Designing a minibinder against pyridoxamine 5'-phosphate oxidase

The target is pyridoxamine 5'-phosphate oxidase from Chloroflexota: MPSRRNKIEMTPDELQAFLENGYTLQVASNGPRGAPHLAAMWYSLDETGLIQFTTFTKSQKIVNLQRDPHITCMLEDGKAYSELRGLVVEGQAEVTIGDVDATLAVMARNPEKYGGGGPNAQQSSEDARRIAAKRCVVKVRPDKIYSWDHNKLSGVY

The starting binder has 66 residues: SEESLDELLRFLFGPAYDKLSPKDKESFRRQLARLLEIIDSDDDDDDDDADDLFDAFLPSAFRRIQ

Backbone model:
Amino acid sequence: MPSRRNKIEMTPDELQAFLENGYTLQVASNGPRGAPHLAAMWYSLDETGLIQFTTFTKSQKIVNLQRDPHITCMLEDGKAYSELRGLVVEGQAEVTIGDVDATLAVMARNPEKYGGGGPNAQQSSEDARRIAAKRCVVKVRPDKIYSWDHNKLSGVY
Amino acid sequence: SEESLDELLRFLFGPAYDKLSPKDKESFRRQLARLLEIIDSDDDDDDDDADDLFDAFLPSAFRRIQ
């Protein structure tokens, strides 16, 4: 049954553009006693359009995802009600541990969107390399995506 | 060191970091140095909390420089 929800959903092209231009991803993983763990993450898209980010291998979110790979991500923006937009991706995490060069490459792609990074990722400081050695790459394989764009409500309320 | 922290902040935030006032750069250096010390501390149990706080630093600090 269609609802007003369907009328405000983003199209596939709008979803892609929203993901490409987004800044802060809210990431949820399942905690050891059922309570969700939340983290705000910088992210990028890989070459096939999947959400990816790096995080510390020993972090609570990685402990959770290694036990239970279910991951939920939210990206949203806007302040005025008429401009609120967002999406939620429900999916499964692929965690890659121990690949320092891949980790540095993903770290560099995040700053590109935020005004930095780029060609110096492999020539980064000793501190950046030390940090990358403790981090891993997470890719999100989506199972379900839903979205809203309140700009599509124009003339409905 | 100050130079090492600036290099890492420039890697994390790009050229926008160089446009900050000296006061703002010093604030970011202090925050990053504190987080790196927490990450490098010797207690494994504390590392989990510090690691998540470090990841939260990047988006929060970036919003302040926009």

The site on the target combines strand residues such as Thr55, Phe56 and Arg135, a helical stretch from Asp127 to Lys134, and loops carrying Trp42, Tyr114 and a run of glycines. Every structure and binding outcome here comes from computation, not experiment. Each candidate makes replacements in the template, the best binder so far. The first template is the starting design, which cannot be placed reliably on the target.

The first candidate changes aspartate 55 to alanine and phenylalanine 62 to tryptophan, and it ranks lower than the template. Neither design has a dependable position on the target, so contacts cannot explain the difference.

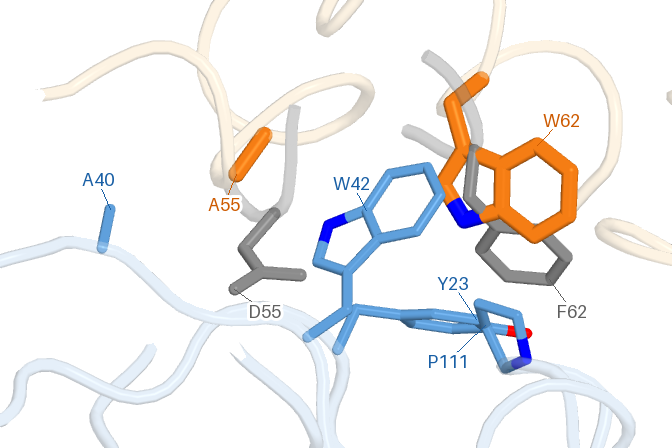
Aspartate 55 to alanine and phenylalanine 62 to tryptophan, with the old binder overlaid on the new pose, old side chains gray, new ones orange, and target residues including Trp42 blue. In every panel, a dashed line is a polar contact in that particular model; only those that persist from model to model count as bonds in the text.

Changing isoleucine 39 to aspartate and proline 59 to serine leaves the ranking about the same. The binder's placement remains uncertain, so the tie says little about either position, and the template stays.

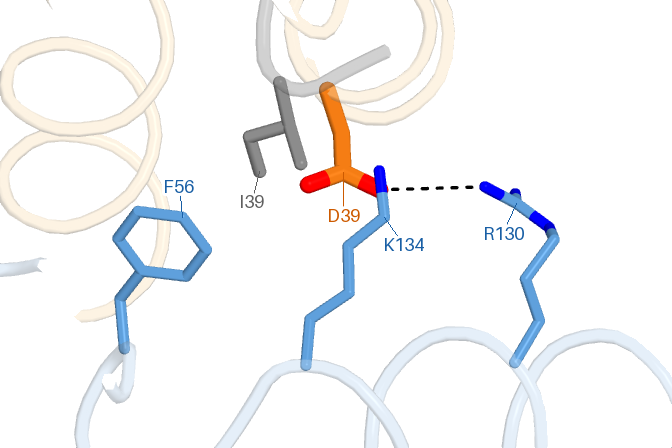
Isoleucine 39 to aspartate, with target Phe56, Arg130 and Lys134.

With aspartate 47 to tryptophan and aspartate 52 to alanine, the binder is predicted to bind more tightly. It now takes a definite position, with its Trp47 against target Phe56, Lys58 and Lys134, while its Ala52 has no consistent partner. A broad indole ring suits a phenyl ring and the hydrocarbon stems of lysines, but alanine may also help by favoring the helix and thinning a crowd of negative charges. Both replacements enter the template.

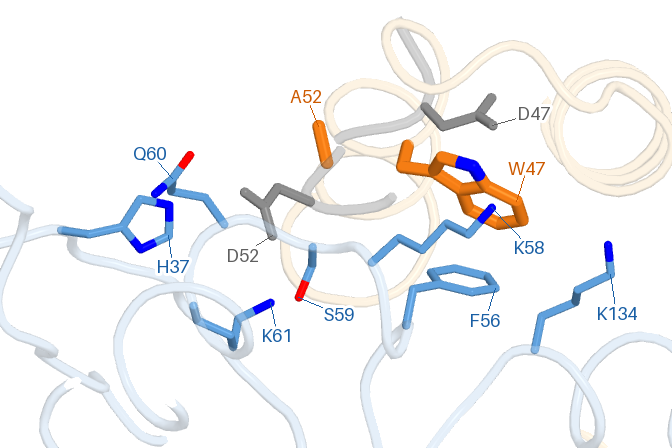
Aspartate 47 to tryptophan and aspartate 52 to alanine, with target residues including Phe56, Lys58 and Lys134.

The next candidate, leucine 8 to tyrosine with phenylalanine 54 to isoleucine, scores below the template. Binder Leu8 lies against target Asp127, Ala128 and Ile131, and binder Phe54 against target Phe56 and Arg135, but after the replacements no reliable arrangement remains. Tyrosine may be too bulky, or isoleucine a poor substitute for a flat ring.

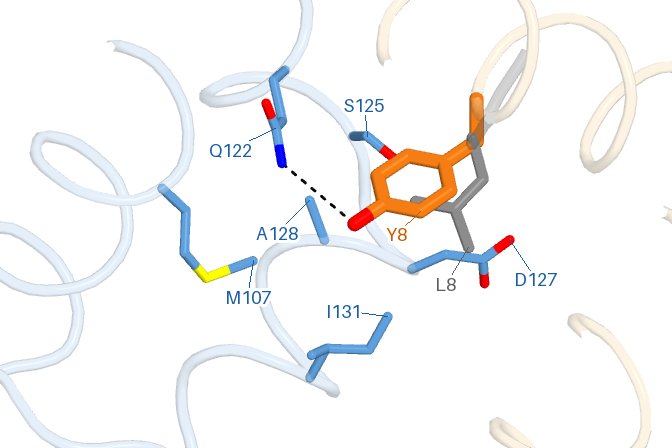
Leucine 8 to tyrosine, with target residues including Asp127, Ala128 and Ile131.

Changing phenylalanine 54 to valine and phenylalanine 62 to leucine is predicted to weaken binding. The binder gives up one ring beside target Phe56 and Arg135 and another beside target Trp42, and its placement again becomes uncertain. Both candidates lacking a ring at position 54 fare poorly, which suggests that it matters, though neither isolates it.

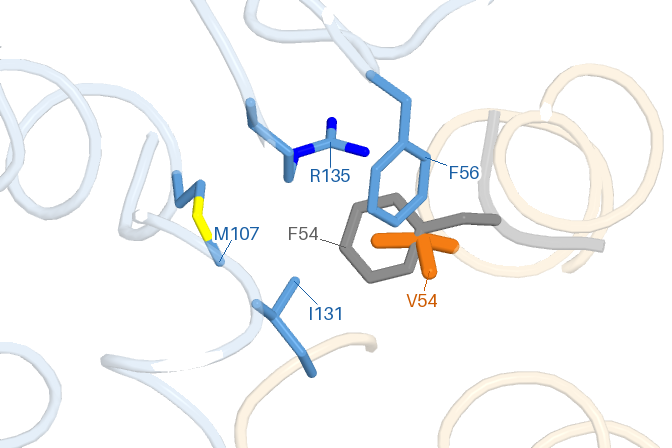
Phenylalanine 54 to valine, with target Phe56, Met107, Ile131 and Arg135.

A candidate combining phenylalanine 13 to alanine, proline 15 to aspartate and proline 59 to isoleucine comes out ahead in the prediction. Binder position 13 lets go of target Trp42, while position 59 still rests on that ring but loses a backbone hydrogen bond to it. Where binder Pro15 meets target Gly115, the aspartate lies along Gly116 and Gly117 and hydrogen bonds to the latter's backbone. Binder Asp51 also gains a bond to the backbone of target Phe56. Removing prolines may make the helices more regular, but the credit cannot be divided. All three replacements are kept.

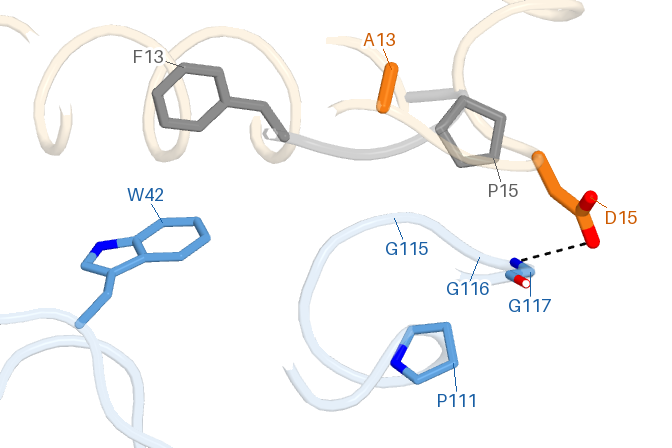
Proline 15 to aspartate and phenylalanine 13 to alanine, with target Trp42, Pro111 and Gly115 to Gly117.

Tryptophan 47 to aspartate, paired with phenylalanine 62 to tyrosine, ranks lower. Binder Tyr62 keeps the ring's contacts with target Tyr23, Trp42 and Tyr114, even adding a hydrogen bond to Tyr23. Binder Asp47, however, only grazes target Lys58 and leaves Phe56 and Lys134. The lost tryptophan packing is the likelier cause, and an extra hydrogen bond need not repay such a loss.

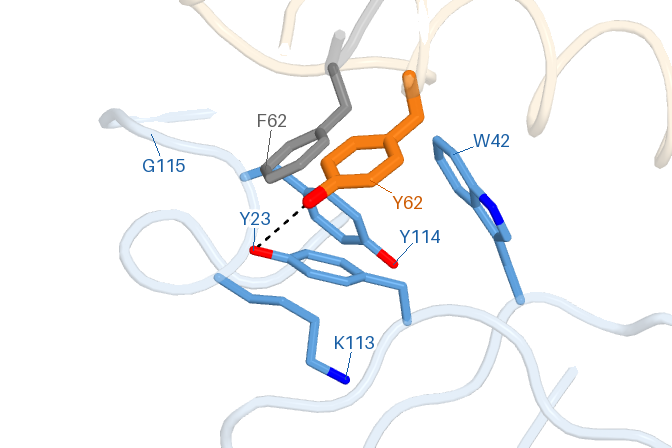
Phenylalanine 62 to tyrosine, with target residues including Tyr23, Trp42 and Tyr114.

With isoleucine 39 to methionine and aspartate 48 to glutamate, the binder is predicted to bind more weakly. Its Met39 preserves the isoleucine's contacts and adds packing against target Lys134, but its Glu48 loses the hydrogen bond to the backbone of target Gln60. Binder Asp51 also loses its bond to the target's Phe56 backbone and its salt bridge to Arg135, which binder Asp55 takes over. The longer side chains may unsettle this polar network.

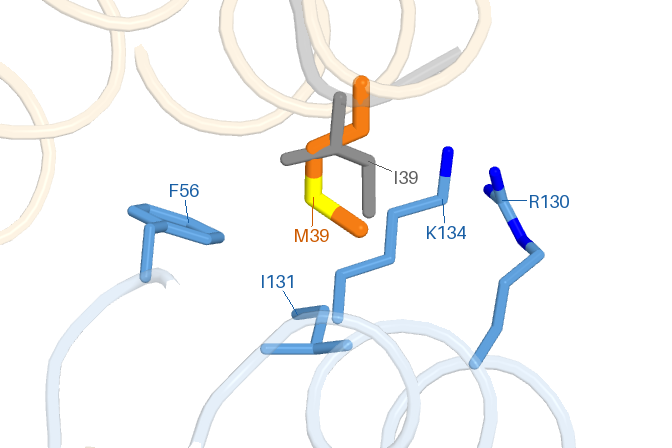
Isoleucine 39 to methionine, with target Phe56, Arg130, Ile131 and Lys134.

Leucine 8 to methionine with leucine 35 to valine scores about level with the template. Binder Met8 meets the same target residues as leucine, Asp127, Ala128 and Ile131, and binder Val35 still reaches target Phe56. These modest hydrophobic exchanges appear tolerated, but neither is adopted.

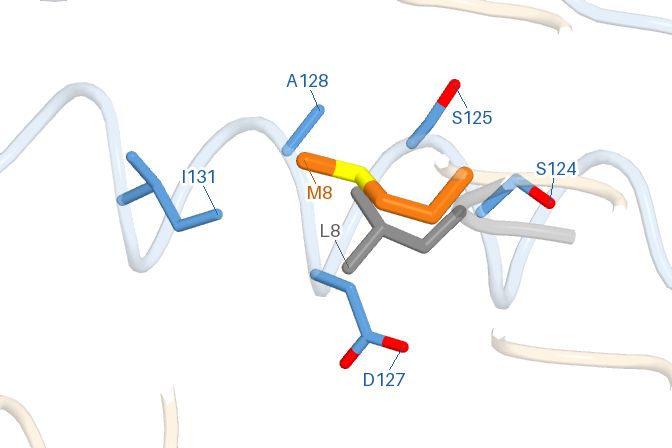
Leucine 8 to methionine, with target residues including Asp127, Ala128 and Ile131.

The next candidate changes tryptophan 47 to tyrosine, alanine 50 to isoleucine and phenylalanine 62 to methionine, and it comes out behind in the prediction. Binder Tyr47 retains target Phe56 and Lys58 but misses Lys134. Binder Met62 trades target Tyr23 for Gly115, while position 50 touches target Phe56 either way. Reduced aromatic surface is a plausible explanation.

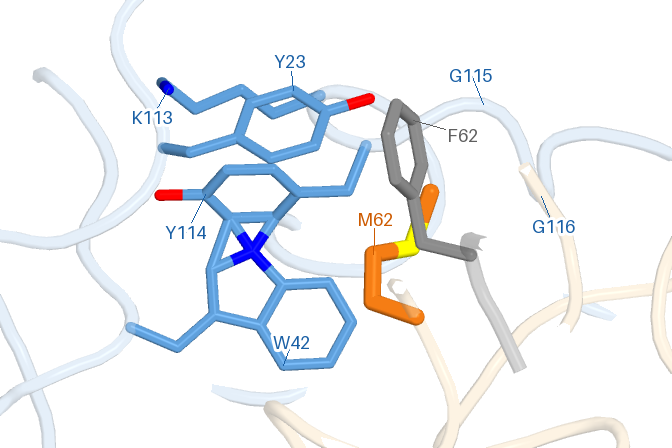
Phenylalanine 62 to methionine, with target residues including Tyr23, Trp42, Tyr114 and Gly115.

Changing alanine 50 to leucine and aspartate 55 to phenylalanine makes little difference to predicted binding. Binder Phe55 settles against target Ala40, Met41 and Trp42, which aspartate only brushes, and binder Leu50 stays on target Phe56. Meanwhile, binder Asp51 loses its bond to the backbone of that phenylalanine. Gains and losses may cancel, and the template is unchanged.

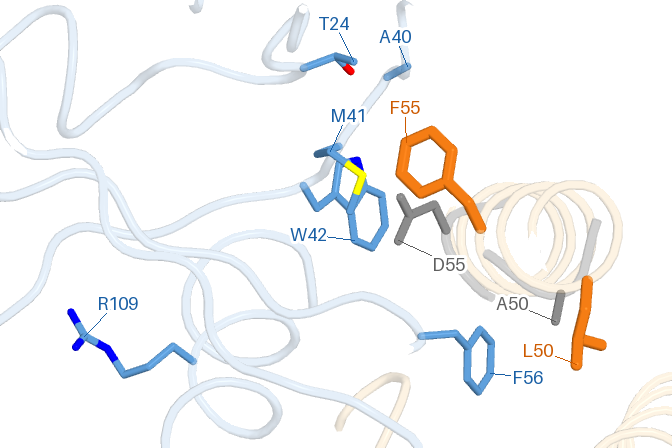
Aspartate 55 to phenylalanine and alanine 50 to leucine, with target residues including Ala40, Met41, Trp42 and Phe56.

Aspartate 48 to glutamine together with aspartate 51 to glutamine scores far below the template. In the template, Asp48 bonds to the backbone of target Gln60. Its Asp51 hydrogen bonds to target Thr55 and the Phe56 backbone and forms salt bridges with target Lys61 and Arg135. With the glutamines, the binder has no dependable placement. Neutral amides cannot make salt bridges, so lost charge probably matters, although the two positions are not tested separately.

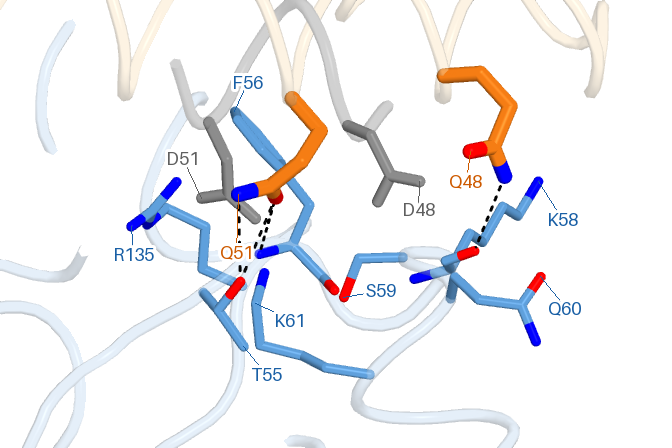
Aspartates 48 and 51 to glutamine, with target residues including Thr55, Gln60, Lys61 and Arg135.

Changing isoleucine 39 to leucine and aspartate 40 to glutamate is predicted to weaken binding. Binder Leu39 keeps the contacts with target Phe56, Ile131 and Lys134, but binder Glu40 hardly touches target Arg130, with which the aspartate forms a salt bridge. A charge pair depends on geometry, and one extra methylene may spoil it. Leucine's different branching could also contribute.

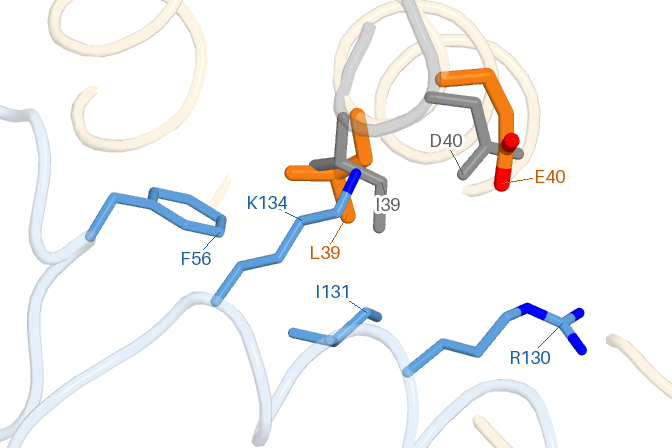
Isoleucine 39 to leucine and aspartate 40 to glutamate, with target Phe56, Arg130, Ile131 and Lys134.

A candidate with phenylalanine 54 to tyrosine and isoleucine 59 to glutamine ranks higher. Binder Tyr54 keeps a ring against target Arg135 but leaves Met107, and binder Gln59 rests on target Trp42 as isoleucine does. These local contacts do not explain the gain. It may arise farther away, where the backbones of binder Gly14 and Asp15 form new hydrogen bonds to target Asn120 and Gly117, respectively. This candidate becomes the template.

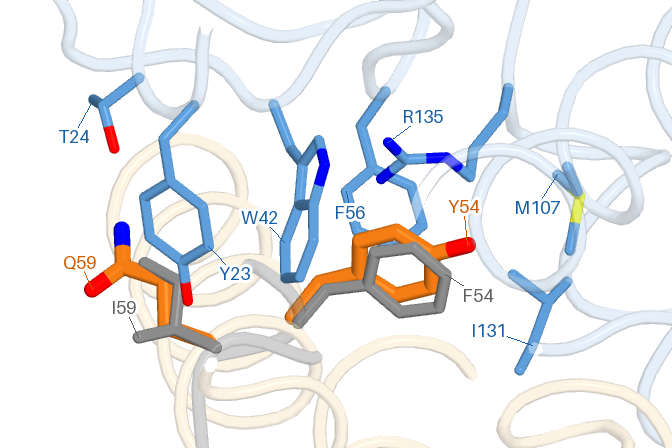
Phenylalanine 54 to tyrosine and isoleucine 59 to glutamine, with target residues including Trp42, Met107 and Arg135.

Alanine 16 to glycine, combined with aspartate 51 to glutamate, is predicted to strengthen binding. Binder Glu51 keeps the hydrogen bonds to target Thr55 and Phe56 and the salt bridge to Arg135, though not the one to Lys61. Binder position 16 only skims target Gly116 either way, but neighboring Asp15 gains contact with target Gly117 and Gly118. Glycine may let the binder fit this loop more closely, while glutamate preserves the charge. Both are carried forward.

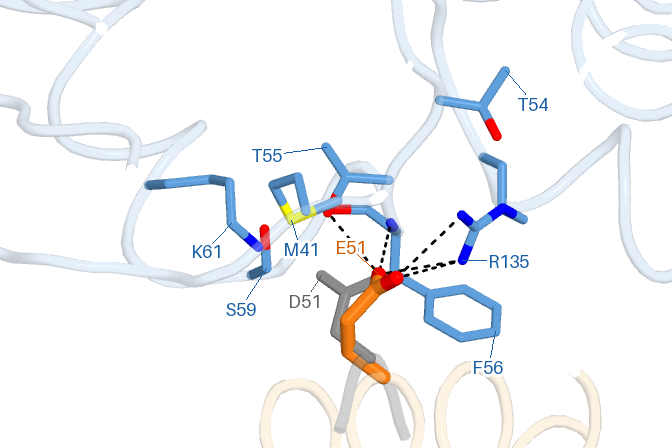
Aspartate 51 to glutamate, with target residues including Thr55, Phe56, Lys61 and Arg135.

With leucine 8 to alanine and aspartate 55 to leucine, the candidate scores above the template. Binder Ala8 gives up target Ile131, stays against Asp127 and Ala128, and gains a backbone hydrogen bond to target Ser125. Binder Leu55 lies against target Trp42, whereas the aspartate scarcely reaches target Ala40. A smaller residue may let the first helix sit closer, and leucine offers the indole a nonpolar partner. Either could account for the gain, and both are kept.

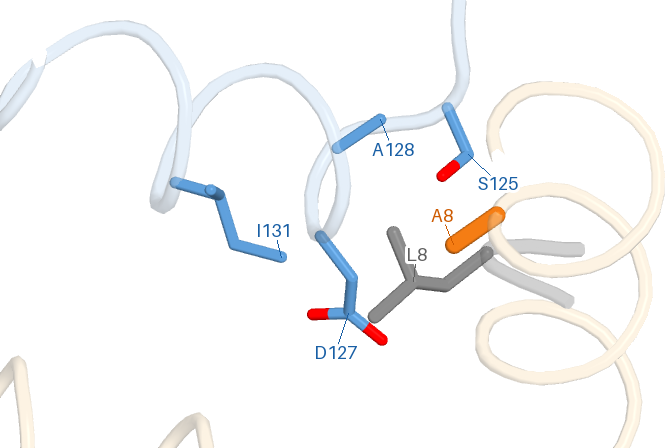
Leucine 8 to alanine, with target Ser125, Asp127, Ala128 and Ile131.

This candidate is the best overall, ranking far higher than the start, with a confidently predicted interface: SEESLDEALRFLAGDGYDKLSPKDKESFRRQLARLLEIIDSDDDDDWDDAEALYLAFLQSAFRRIQ

It carries Ala8, Ala13, Asp15, Gly16, Trp47, Glu51, Ala52, Tyr54, Leu55 and Gln59 in place of the starting residues.

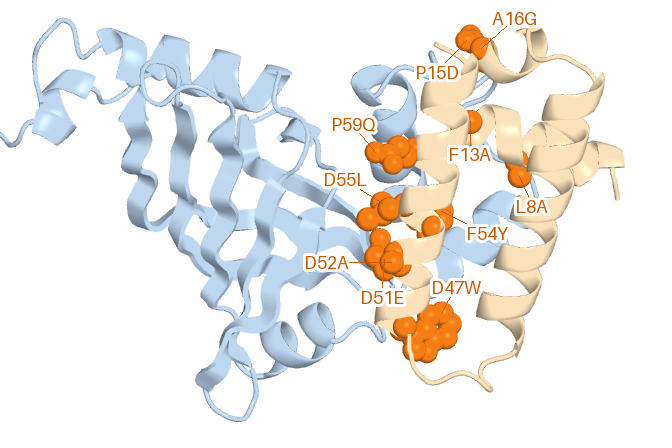
The final complex, with the target pale blue, the binder pale orange and side chains that differ from the start as orange spheres.

The predictions favor a binder whose fourth helix carries much of the interface. They favor tryptophan at 47 against target Phe56 and Lys58, and an aromatic ring at 54 against target Phe56 and Arg135. Between these sit two acids: aspartate at 48 for the backbone of target Gln60, and aspartate or glutamate at 51 for target Thr55, the Phe56 backbone and Arg135. Farther along, binder Leu55, Leu58, Gln59 and Phe62 gather uncharged side chains around target Trp42.

Elsewhere, the predictions favor binder Ile39 against target Phe56 and Ile131, with binder Asp40 paired to target Arg130 and binder Asp42 to target Lys134. Small residues at binder positions 8, 15 and 16 accompany backbone hydrogen bonds to the target's loops. The changes to avoid, each seen only alongside other replacements, are neutralizing the acids at 48 and 51, lengthening those at 40 and 48, shrinking the tryptophan at 47, removing the rings at 54 and 62, and placing a bulky ring at 8.